# Substitutions in a nanobody against a DUF4440 domain-containing protein

The target is a DUF4440 domain-containing protein, and the sequence used here may cover just one domain of it. Its modelled binding site combines a helical face, a stretch of strand and neighbouring loops.

Target sequence: MRLLLLVTASLLASRALSQTPTAPPPPPAPVDIVKLEQNLWTTMAEGDFAAVHALFTPDFIQVDKHIQALDTLLITLKHCKLESYELRDLQVRILTPDSALTAYHVVNTFNCGTSDKPSLMNNDNNSVTVWVRQPKSGSWLAQAHTETPAKP

Starting nanobody: QVQLQESGGGSVQPGGSLTLSCAASGYTNSIFVMGWFRQAPGKENEGVAAIVTGDGSTTYADSVKGRFTISRDNAKDTVYLRMNSLKPEDTAIYYCASGRIFLLKPDYYDYWGQGTQVTVSS

This is the structural model for those sequences.
Amino acid sequence: MRLLLLVTASLLASRALSQTPTAPPPPPAPVDIVKLEQNLWTTMAEGDFAAVHALFTPDFIQVDKHIQALDTLLITLKHCKLESYELRDLQVRILTPDSALTAYHVVNTFNCGTSDKPSLMNNDNNSVTVWVRQPKSGSWLAQAHTETPAKP
Amino acid sequence: QVQLQESGGGSVQPGGSLTLSCAASGYTNSIFVMGWFRQAPGKENEGVAAIVTGDGSTTYADSVKGRFTISRDNAKDTVYLRMNSLKPEDTAIYYCASGRIFLLKPDYYDYWGQGTQVTVSS
């Protein structure tokens, strides 16, 4: 006389479709620190000071005979046109994945007058620029720049 | 080297006028900014006015706006300070200075004259 206790726990093997994980994003392209430095000088030579301002961190300093904040530097530079520059012996040091340094010799001429009545300022400096990658945007900005006369 | 020489100082009554001159000589093609500074007894050196030598842009201390005018004769490497409506508070030694930074802060100026006395008293 029947006592059929079929424990049928075995007949609802549902195969959920496996979701394939999305591939990880590709690694970011290597940053070209030489190109960052060249673009800073090209942007300076174009005279778009809003574009120049955007290349620097808010806490940027320039160290030469003086220590200058970015706004002090730009107040002065807006009265001049960078007419020529030459970067020589450009060296790059990668400090961390998010920081690098350039070192180079630069010869440049600013015209702080007009084309009819030029007022030329010639510079011959050894320089360092410190470049840092911004954590939120991933953009590389200049945080420090030095200028030391190449000859006393 | 840049050398700066002030002239035109003296004594005047209140409401009077003076014009100071500053002649630059030596390696003057390194001059971007020329300025006037003053120091009264017991006070710090303060900026008065500055001019960008190339484009003629000017800046003034608030205490002298509308009374003082800075100008330049580009042909002579000479800068002038025309001082009108002079007050006893304008009494000081006035210094000409030159540098590369267009601000009225004495630390930004690299070359200095010896000074000229301005006295405003009755």
């Amino acid at each position: 006389m029947r006592l059929l206790l079929l424990v049928t726990a075995s007949l609802l093997a549902s195969r959920a479709l496996s979701q394939t994980p999305t591939a990880p994003p590709p690694p970011p392209a290597p940053v070209d620190i030489v190109k960052l430095e060249q673009n800073l000088w090209t942007t300076m030579a174009e005279g778009d000071f809003a574009a120049v301002h955007a290349l620097f961190t808010p806490d940027f300093i320039q160290v030469d005979k003086h220590i200058q904040a970015l706004d002090t530097l730009l107040i002065t530079l807006k009265h001049c046109k960078l007419e020529s520059y030459e970067l020589r012996d450009l060296q790059v040091r990668i400090l961390t994945p998010d920081s690098a340094l350039t070192a180079y010799h630069v010869v440049n001429t600013f015209n702080c007058g007009t084309s009819d009545k030029p007022s030329l300022m010639n510079n011959d400096n050894n320089s360092v620029t410190v470049w840092v990658r911004q954590p939120k945007s991933g953009s590389w900005l200049a945080q420090a720049h030095t200028e030391t006369p190449a000859k006393p | 080297q840049v050398q700066l020489q002030e002239s035109g100082g003296g004594s005047v009554q209140p409401g009077g006028s003076l014009t100071l001159s500053c002649a630059a000589s030596g390696y003057t093609n390194s001059i971007f900014v020329m300025g006037w500074f003053r120091q009264a007894p017991g006070k710090e050196n303060e900026g008065v006015a500055a001019i960008v030598t190339g484009d003629g842009s000017t800046t003034y201390a608030d205490s002298v706006k509308g009374r003082f005018t800075i100008s330049r004769d580009n042909a002579k490497d000479t800068v002038y300070l025309r001082m009108n409506s002079l007050k006893p508070e304008d009494t000081a030694i006035y210094y000409c200075a030159s540098g590369r930074i267009f601000l009225l802060k004495p630390d930004y100026y690299d070359y200095w004259g010896q000074g000229t006395q301005v006295t405003v008293s009755s």

Residues are numbered sequentially along each chain, without an antibody numbering scheme. All structures and binding changes here come from computer prediction, not from measurement. Each round alters the parent, meaning the best design so far.

Round 1. With asparagine in place of both Ser57 in CDR2 and Asp107 in CDR3, the nanobody is a better predicted binder. Ser57 only grazes the target's His79, whereas the longer asparagine rests against it. Position 107 stays at the fringe of the target's His66, which gains a hydrogen bond from the binder's Asp110. Either substitution could be responsible, and both enter the parent.

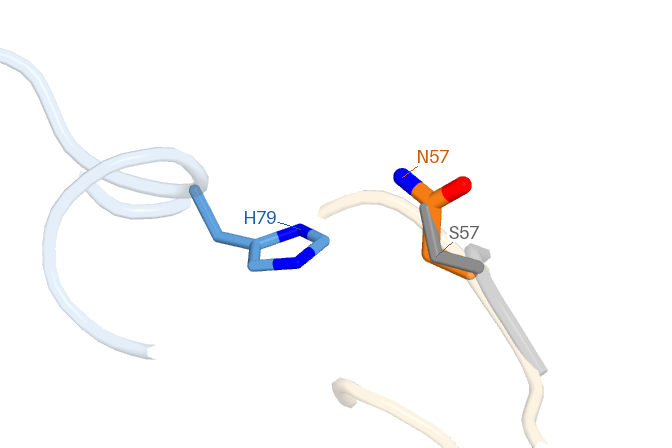
Asparagine in place of Ser57 beside the target's His79, with the old side chain gray, the new one orange and target residues blue. Throughout, dashed lines are the polar contacts of just the one model drawn; the description keeps to bonds found in a majority of the models.

Round 2. Tyrosine in place of Phe32, serine in place of Asn57, valine in place of Ile101 and glutamate in place of Asn107 are together computed to be highly unfavorable. No reliable complex emerges. In the parent, CDR1's Phe32 lies against the target's Thr76, His79, Cys80, Cys112 and Met121. An added hydroxyl may fit poorly there, but the cause is not isolated.

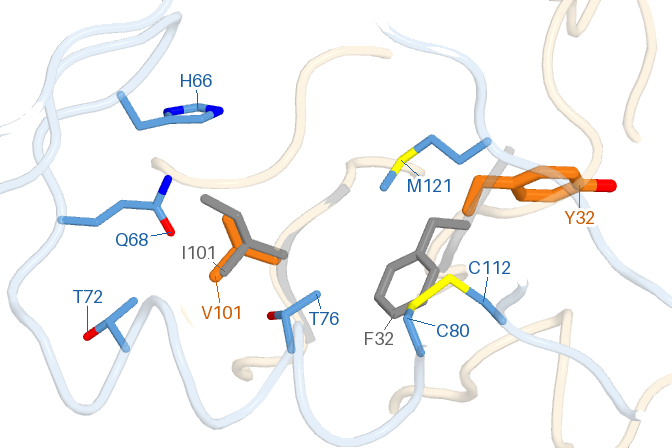
Tyrosine in place of Phe32 and valine in place of Ile101, with target residues including His66, Gln68, Cys112 and Met121.

Round 3. Arginine in place of Phe32, on its own, is predicted to diminish binding sharply. The model cannot settle on a bound arrangement. The cysteines and methionine that the ring touches make a largely nonpolar patch, which probably offers little compensation for burying a long, charged side chain.

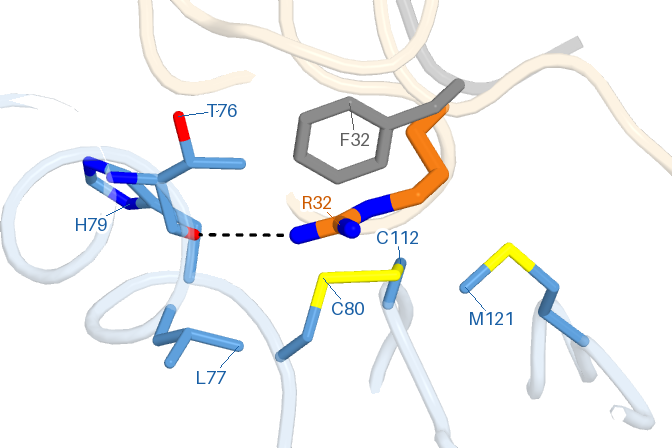
Arginine in place of Phe32, with the target's Thr76, His79, Cys80, Cys112 and Met121.

Round 4. Isoleucine in place of Gly54 in CDR2 makes a much poorer predicted binder, with no dependable placement on the target. The glycine just brushes the target's Cys112, Gly113, Thr114 and Ser119. A branched side chain may lack room there, or the loop may need backbone angles that only glycine adopts easily.

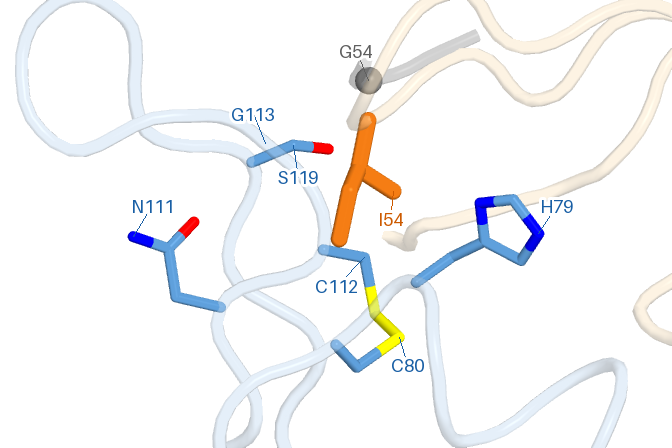
Isoleucine in place of Gly54, laid onto the parent's pose near the target's Cys112, Gly113 and Ser119.

Round 5. Valine in place of Ile101 in CDR3 is computed to be unfavorable. Isoleucine leans on the target's His66 and Gln68, while valine, one carbon shorter, only skims those residues, Thr72 and Thr76. The lost reach likely matters in this parent, which keeps its isoleucine.

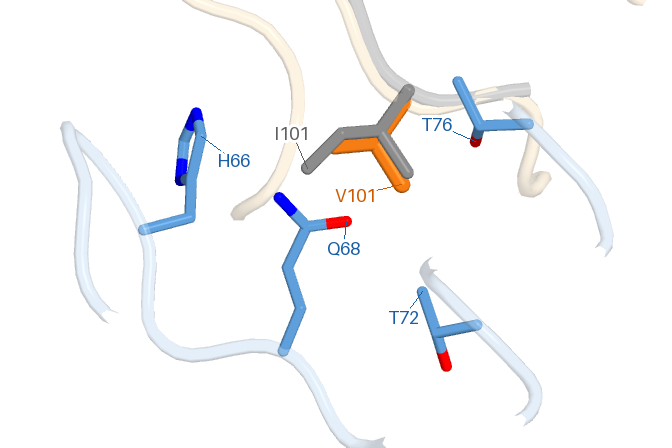
Valine in place of Ile101, with the target's His66, Gln68, Thr72 and Thr76.

Round 6. Glutamine in place of Phe32, serine in place of Gly54, glycine in place of Asn107 and leucine in place of Tyr108 give a far poorer predicted binder. Its position on the target is uncertain. The set puts a polar amide at the nonpolar patch and removes the ring that meets the target's Thr72, though the blame cannot be divided.

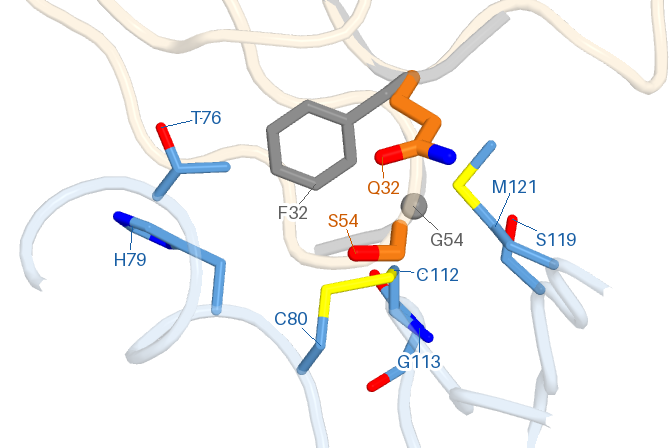
Glutamine in place of Phe32 and serine in place of Gly54, laid onto the parent's pose near the target's Cys112, Gly113 and Met121.

Round 7. CDR3 receives leucine in place of Ile101, isoleucine in place of Leu103, serine in place of Asn107 and leucine in place of Asp110, which is predicted to diminish binding greatly. No trustworthy structure results. Leucine cannot reproduce Asp110's salt bridge to the target's Lys65 or its hydrogen bond to His66. Altered branching at 101 and 103 could also disturb the fit against Gln68 and Thr72.

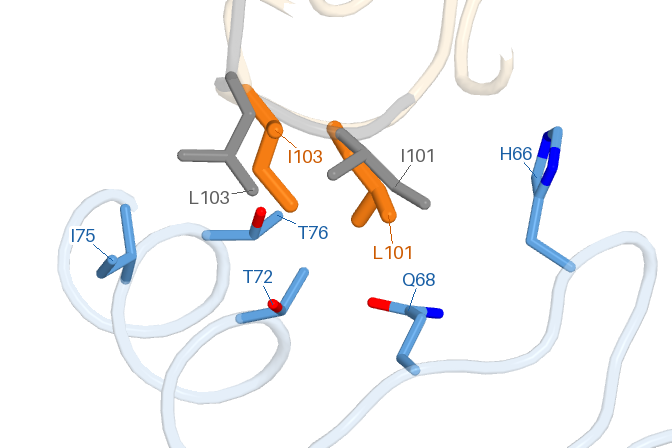
Leucine in place of Ile101 and isoleucine in place of Leu103, laid onto the parent's pose by the target's His66, Gln68 and Thr72.

Round 8. Isoleucine in place of Phe32 is predicted to boost binding greatly. It gives up the ring's contacts with the target's Thr76, His79 and Cys80, keeps Cys112 and Met121, and adds Ser119 and Leu120. The binder's Asn29 now forms a backbone-to-backbone hydrogen bond with Leu120, while Ile31 and Arg100 gain backbone-mediated bonds to Ser119 and Thr76. A compact nonpolar side chain seems to let CDR1 settle against the strand, outweighing Ile101's loosened packing and Asp110's lost bond to His66. This design becomes the parent.

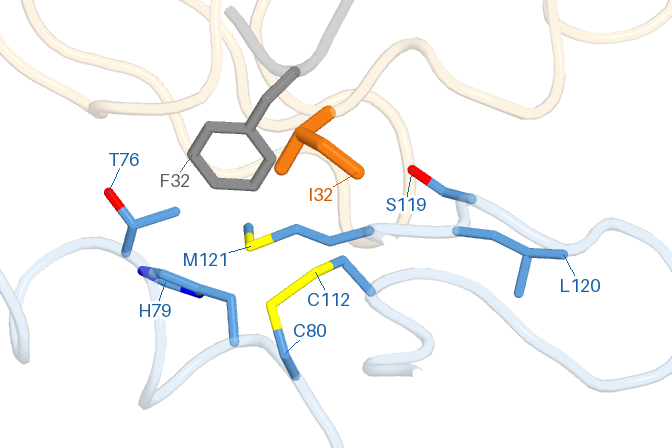
Isoleucine in place of Phe32, with target residues including Cys112, Ser119, Leu120 and Met121.

Round 9. Threonine in place of both Val33 and Gly54, histidine in place of Ile101 and tyrosine in place of Phe102 are computed to be strongly unfavorable. The complex is no longer predicted with confidence. Of these parent residues, only Phe102 makes firm contact, with the target's Thr76 and His79. Crowding there or at 54 is possible, but the contacts do not identify a cause.

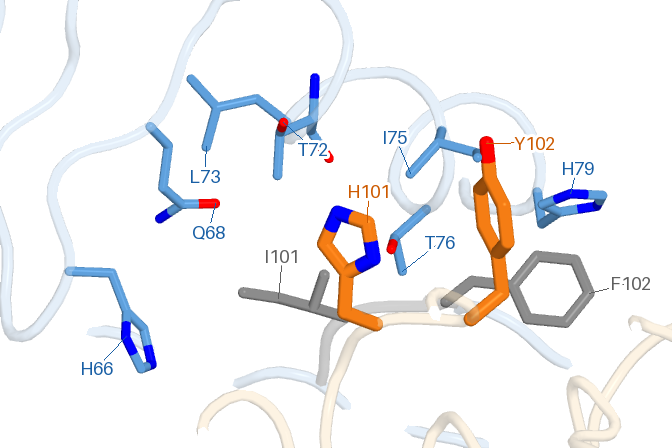
Histidine in place of Ile101 and tyrosine in place of Phe102, laid onto the parent's pose near the target's Gln68, Thr76 and His79.

Round 10. Phenylalanine in place of both Ile31 and Arg100, methionine in place of Asp55 and asparagine in place of Tyr108 yield a much poorer predicted binder. No convincing bound structure appears. The new side chains cannot replicate Arg100's hydrogen bonds to the target's Asn123 and Asn122 backbone, or Asp55's to His79, and the ring against His66 is gone. Any of these losses may contribute.

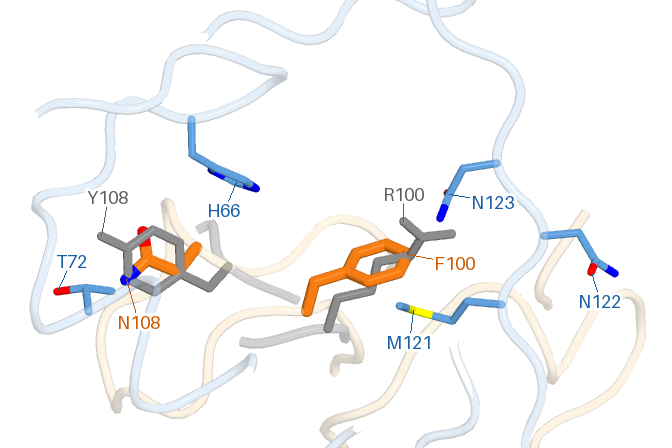
Phenylalanine in place of Arg100 and asparagine in place of Tyr108, with the target's His66, Thr72, Met121, Asn122 and Asn123.

Round 11. Valine in place of Asn29, isoleucine in place of Thr53, alanine in place of Asn57 and histidine in place of Phe102 are computed to be favorable. Val29 keeps the backbone bond to the target's Leu120 and adds nonpolar contact with it and Pro118. His102 trades His79 for Ile75 and adds a hydrogen bond to the polar Thr76. Ala57 still meets His79, while Ile53 has no lasting contact. Elsewhere, the binder's Asn74 reaches Lys117, Asn107 gains a backbone-mediated bond to His66, and Arg100 loses its bond to Thr76. Positions 29 and 102 plausibly help, though neither is isolated, and all four substitutions carry forward.

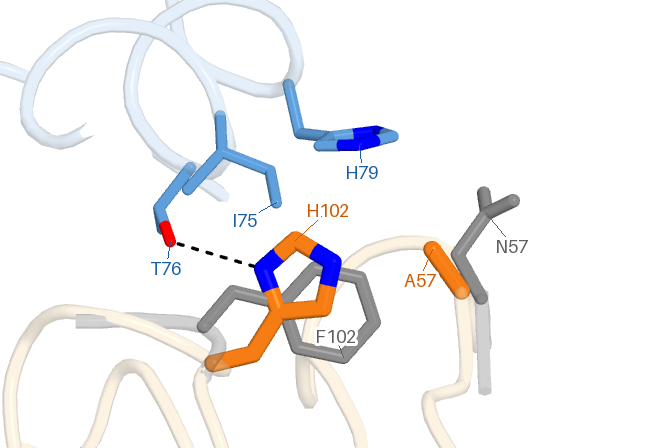
Histidine in place of Phe102 and alanine in place of Asn57, with the target's Ile75, Thr76 and His79.

Round 12. Aspartate in place of Ser30, tyrosine in place of Ile31, leucine in place of Ile101 and proline in place of Leu103 are predicted to diminish binding severely. The nanobody's placement becomes unreliable. Proline could distort CDR3 where Leu103 meets the target's Ile75, and the CDR1 substitutions could upset the backbone-mediated bond between Ile31 and the target's Ser119.

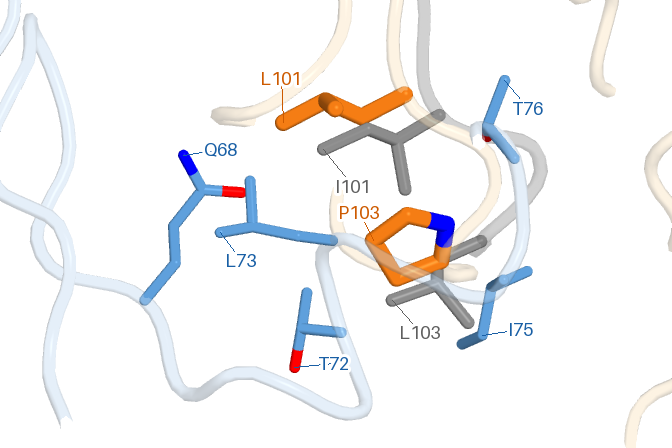
Leucine in place of Ile101 and proline in place of Leu103, with target residues including Gln68, Thr72 and Ile75.

Round 13. With aspartate in place of Ser30, leucine in place of both Ile32 and Val52, and alanine in place of Gly54, the design is a far poorer predicted binder. The model finds no secure fit. Leucine preserves nonpolar character but changes shape, which may matter against the target's Met121 for position 32 and His79 for position 52. The added charge or lost glycine could equally be responsible.

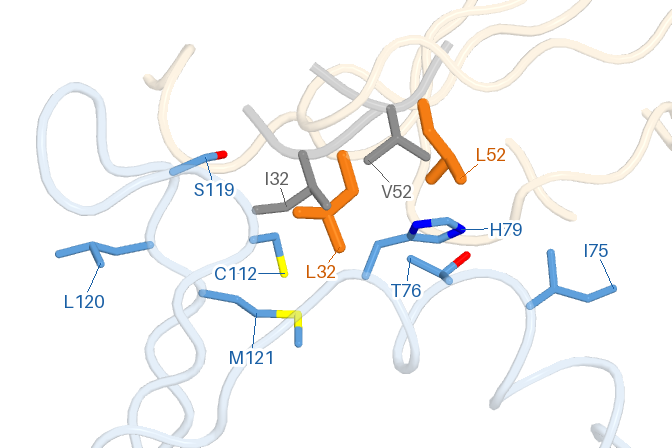
Leucine in place of Ile32 and Val52, with target residues including His79, Cys112, Leu120 and Met121.

Round 14. Asparagine in place of Val29, valine in place of Ile101, phenylalanine in place of His102 and lysine in place of Asn107 leave predicted binding about the same. Position 29 loses its packing on the target's Pro118 and Leu120, 102 loses Ile75 and its extra bond to Thr76, and 107 loosens from His66. The backbone bonds at 29 and 102 survive, however, and Arg100 regains its bond to Thr76, perhaps compensating. Ile101 already makes only glancing contact in this parent, so shortening it may now cost little. The parent stays.

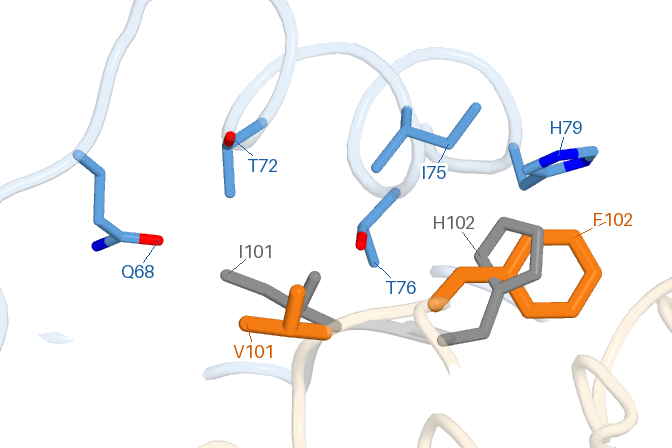
Phenylalanine in place of His102 and valine in place of Ile101, with target residues including Gln68, Ile75 and Thr76.

Round 15. Histidine in place of Asp55 and tyrosine in place of Arg100 make a poorer predicted binder. His55 preserves both the packing and the hydrogen bond at the target's His79. Tyr100 still lies on Met121 but loses arginine's bonds to Asn123 and the Asn122 backbone, making it the likelier cause.

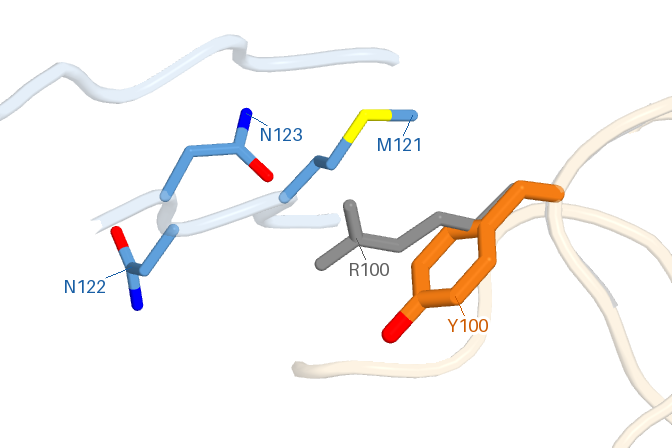
Tyrosine in place of Arg100, with the target's Met121, Asn122 and Asn123.

The best design is the one from round 11, a far better predicted binder than the start, with a confidently modelled interface. It differs from the start at Val29, Ile32, Ile53, Ala57, His102 and Asn107.

Final nanobody: QVQLQESGGGSVQPGGSLTLSCAASGYTVSIIVMGWFRQAPGKENEGVAAIVIGDGATTYADSVKGRFTISRDNAKDTVYLRMNSLKPEDTAIYYCASGRIHLLKPNYYDYWGQGTQVTVSS

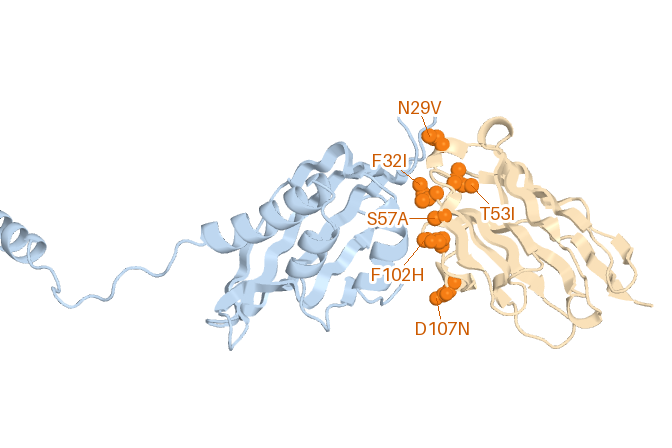
The final complex, with the target pale blue, the binder pale orange and side chains that differ from the start as orange spheres.

For this target, the predictions most clearly favor a compact, branched, nonpolar isoleucine at binder position 32, against the target's Cys112 and Ser119 to Met121, with backbone-mediated bonds from 29 and 31 alongside. They also favor arginine at 100, which can both lie on Met121 and donate hydrogen bonds to Asn122 and Asn123.

Along the target's helix, the modelled binder covers His79 with Val52, Ala57 and a hydrogen-bonding side chain at 55. Histidine or phenylalanine at 102 meets Thr76, and Leu103 meets Ile75. At the edges, Asn107 and Tyr108 contact His66, while the acidic Asp110 and framework Asp77 pair with the target's Lys65 and Lys117.

The predictions argue against arginine at 32, bulk at Gly54, and shortening Ile101 where it packs closely. Less certainly, because those substitutions come only in groups, they discourage aromatic residues at 100 and removing the charge at 110.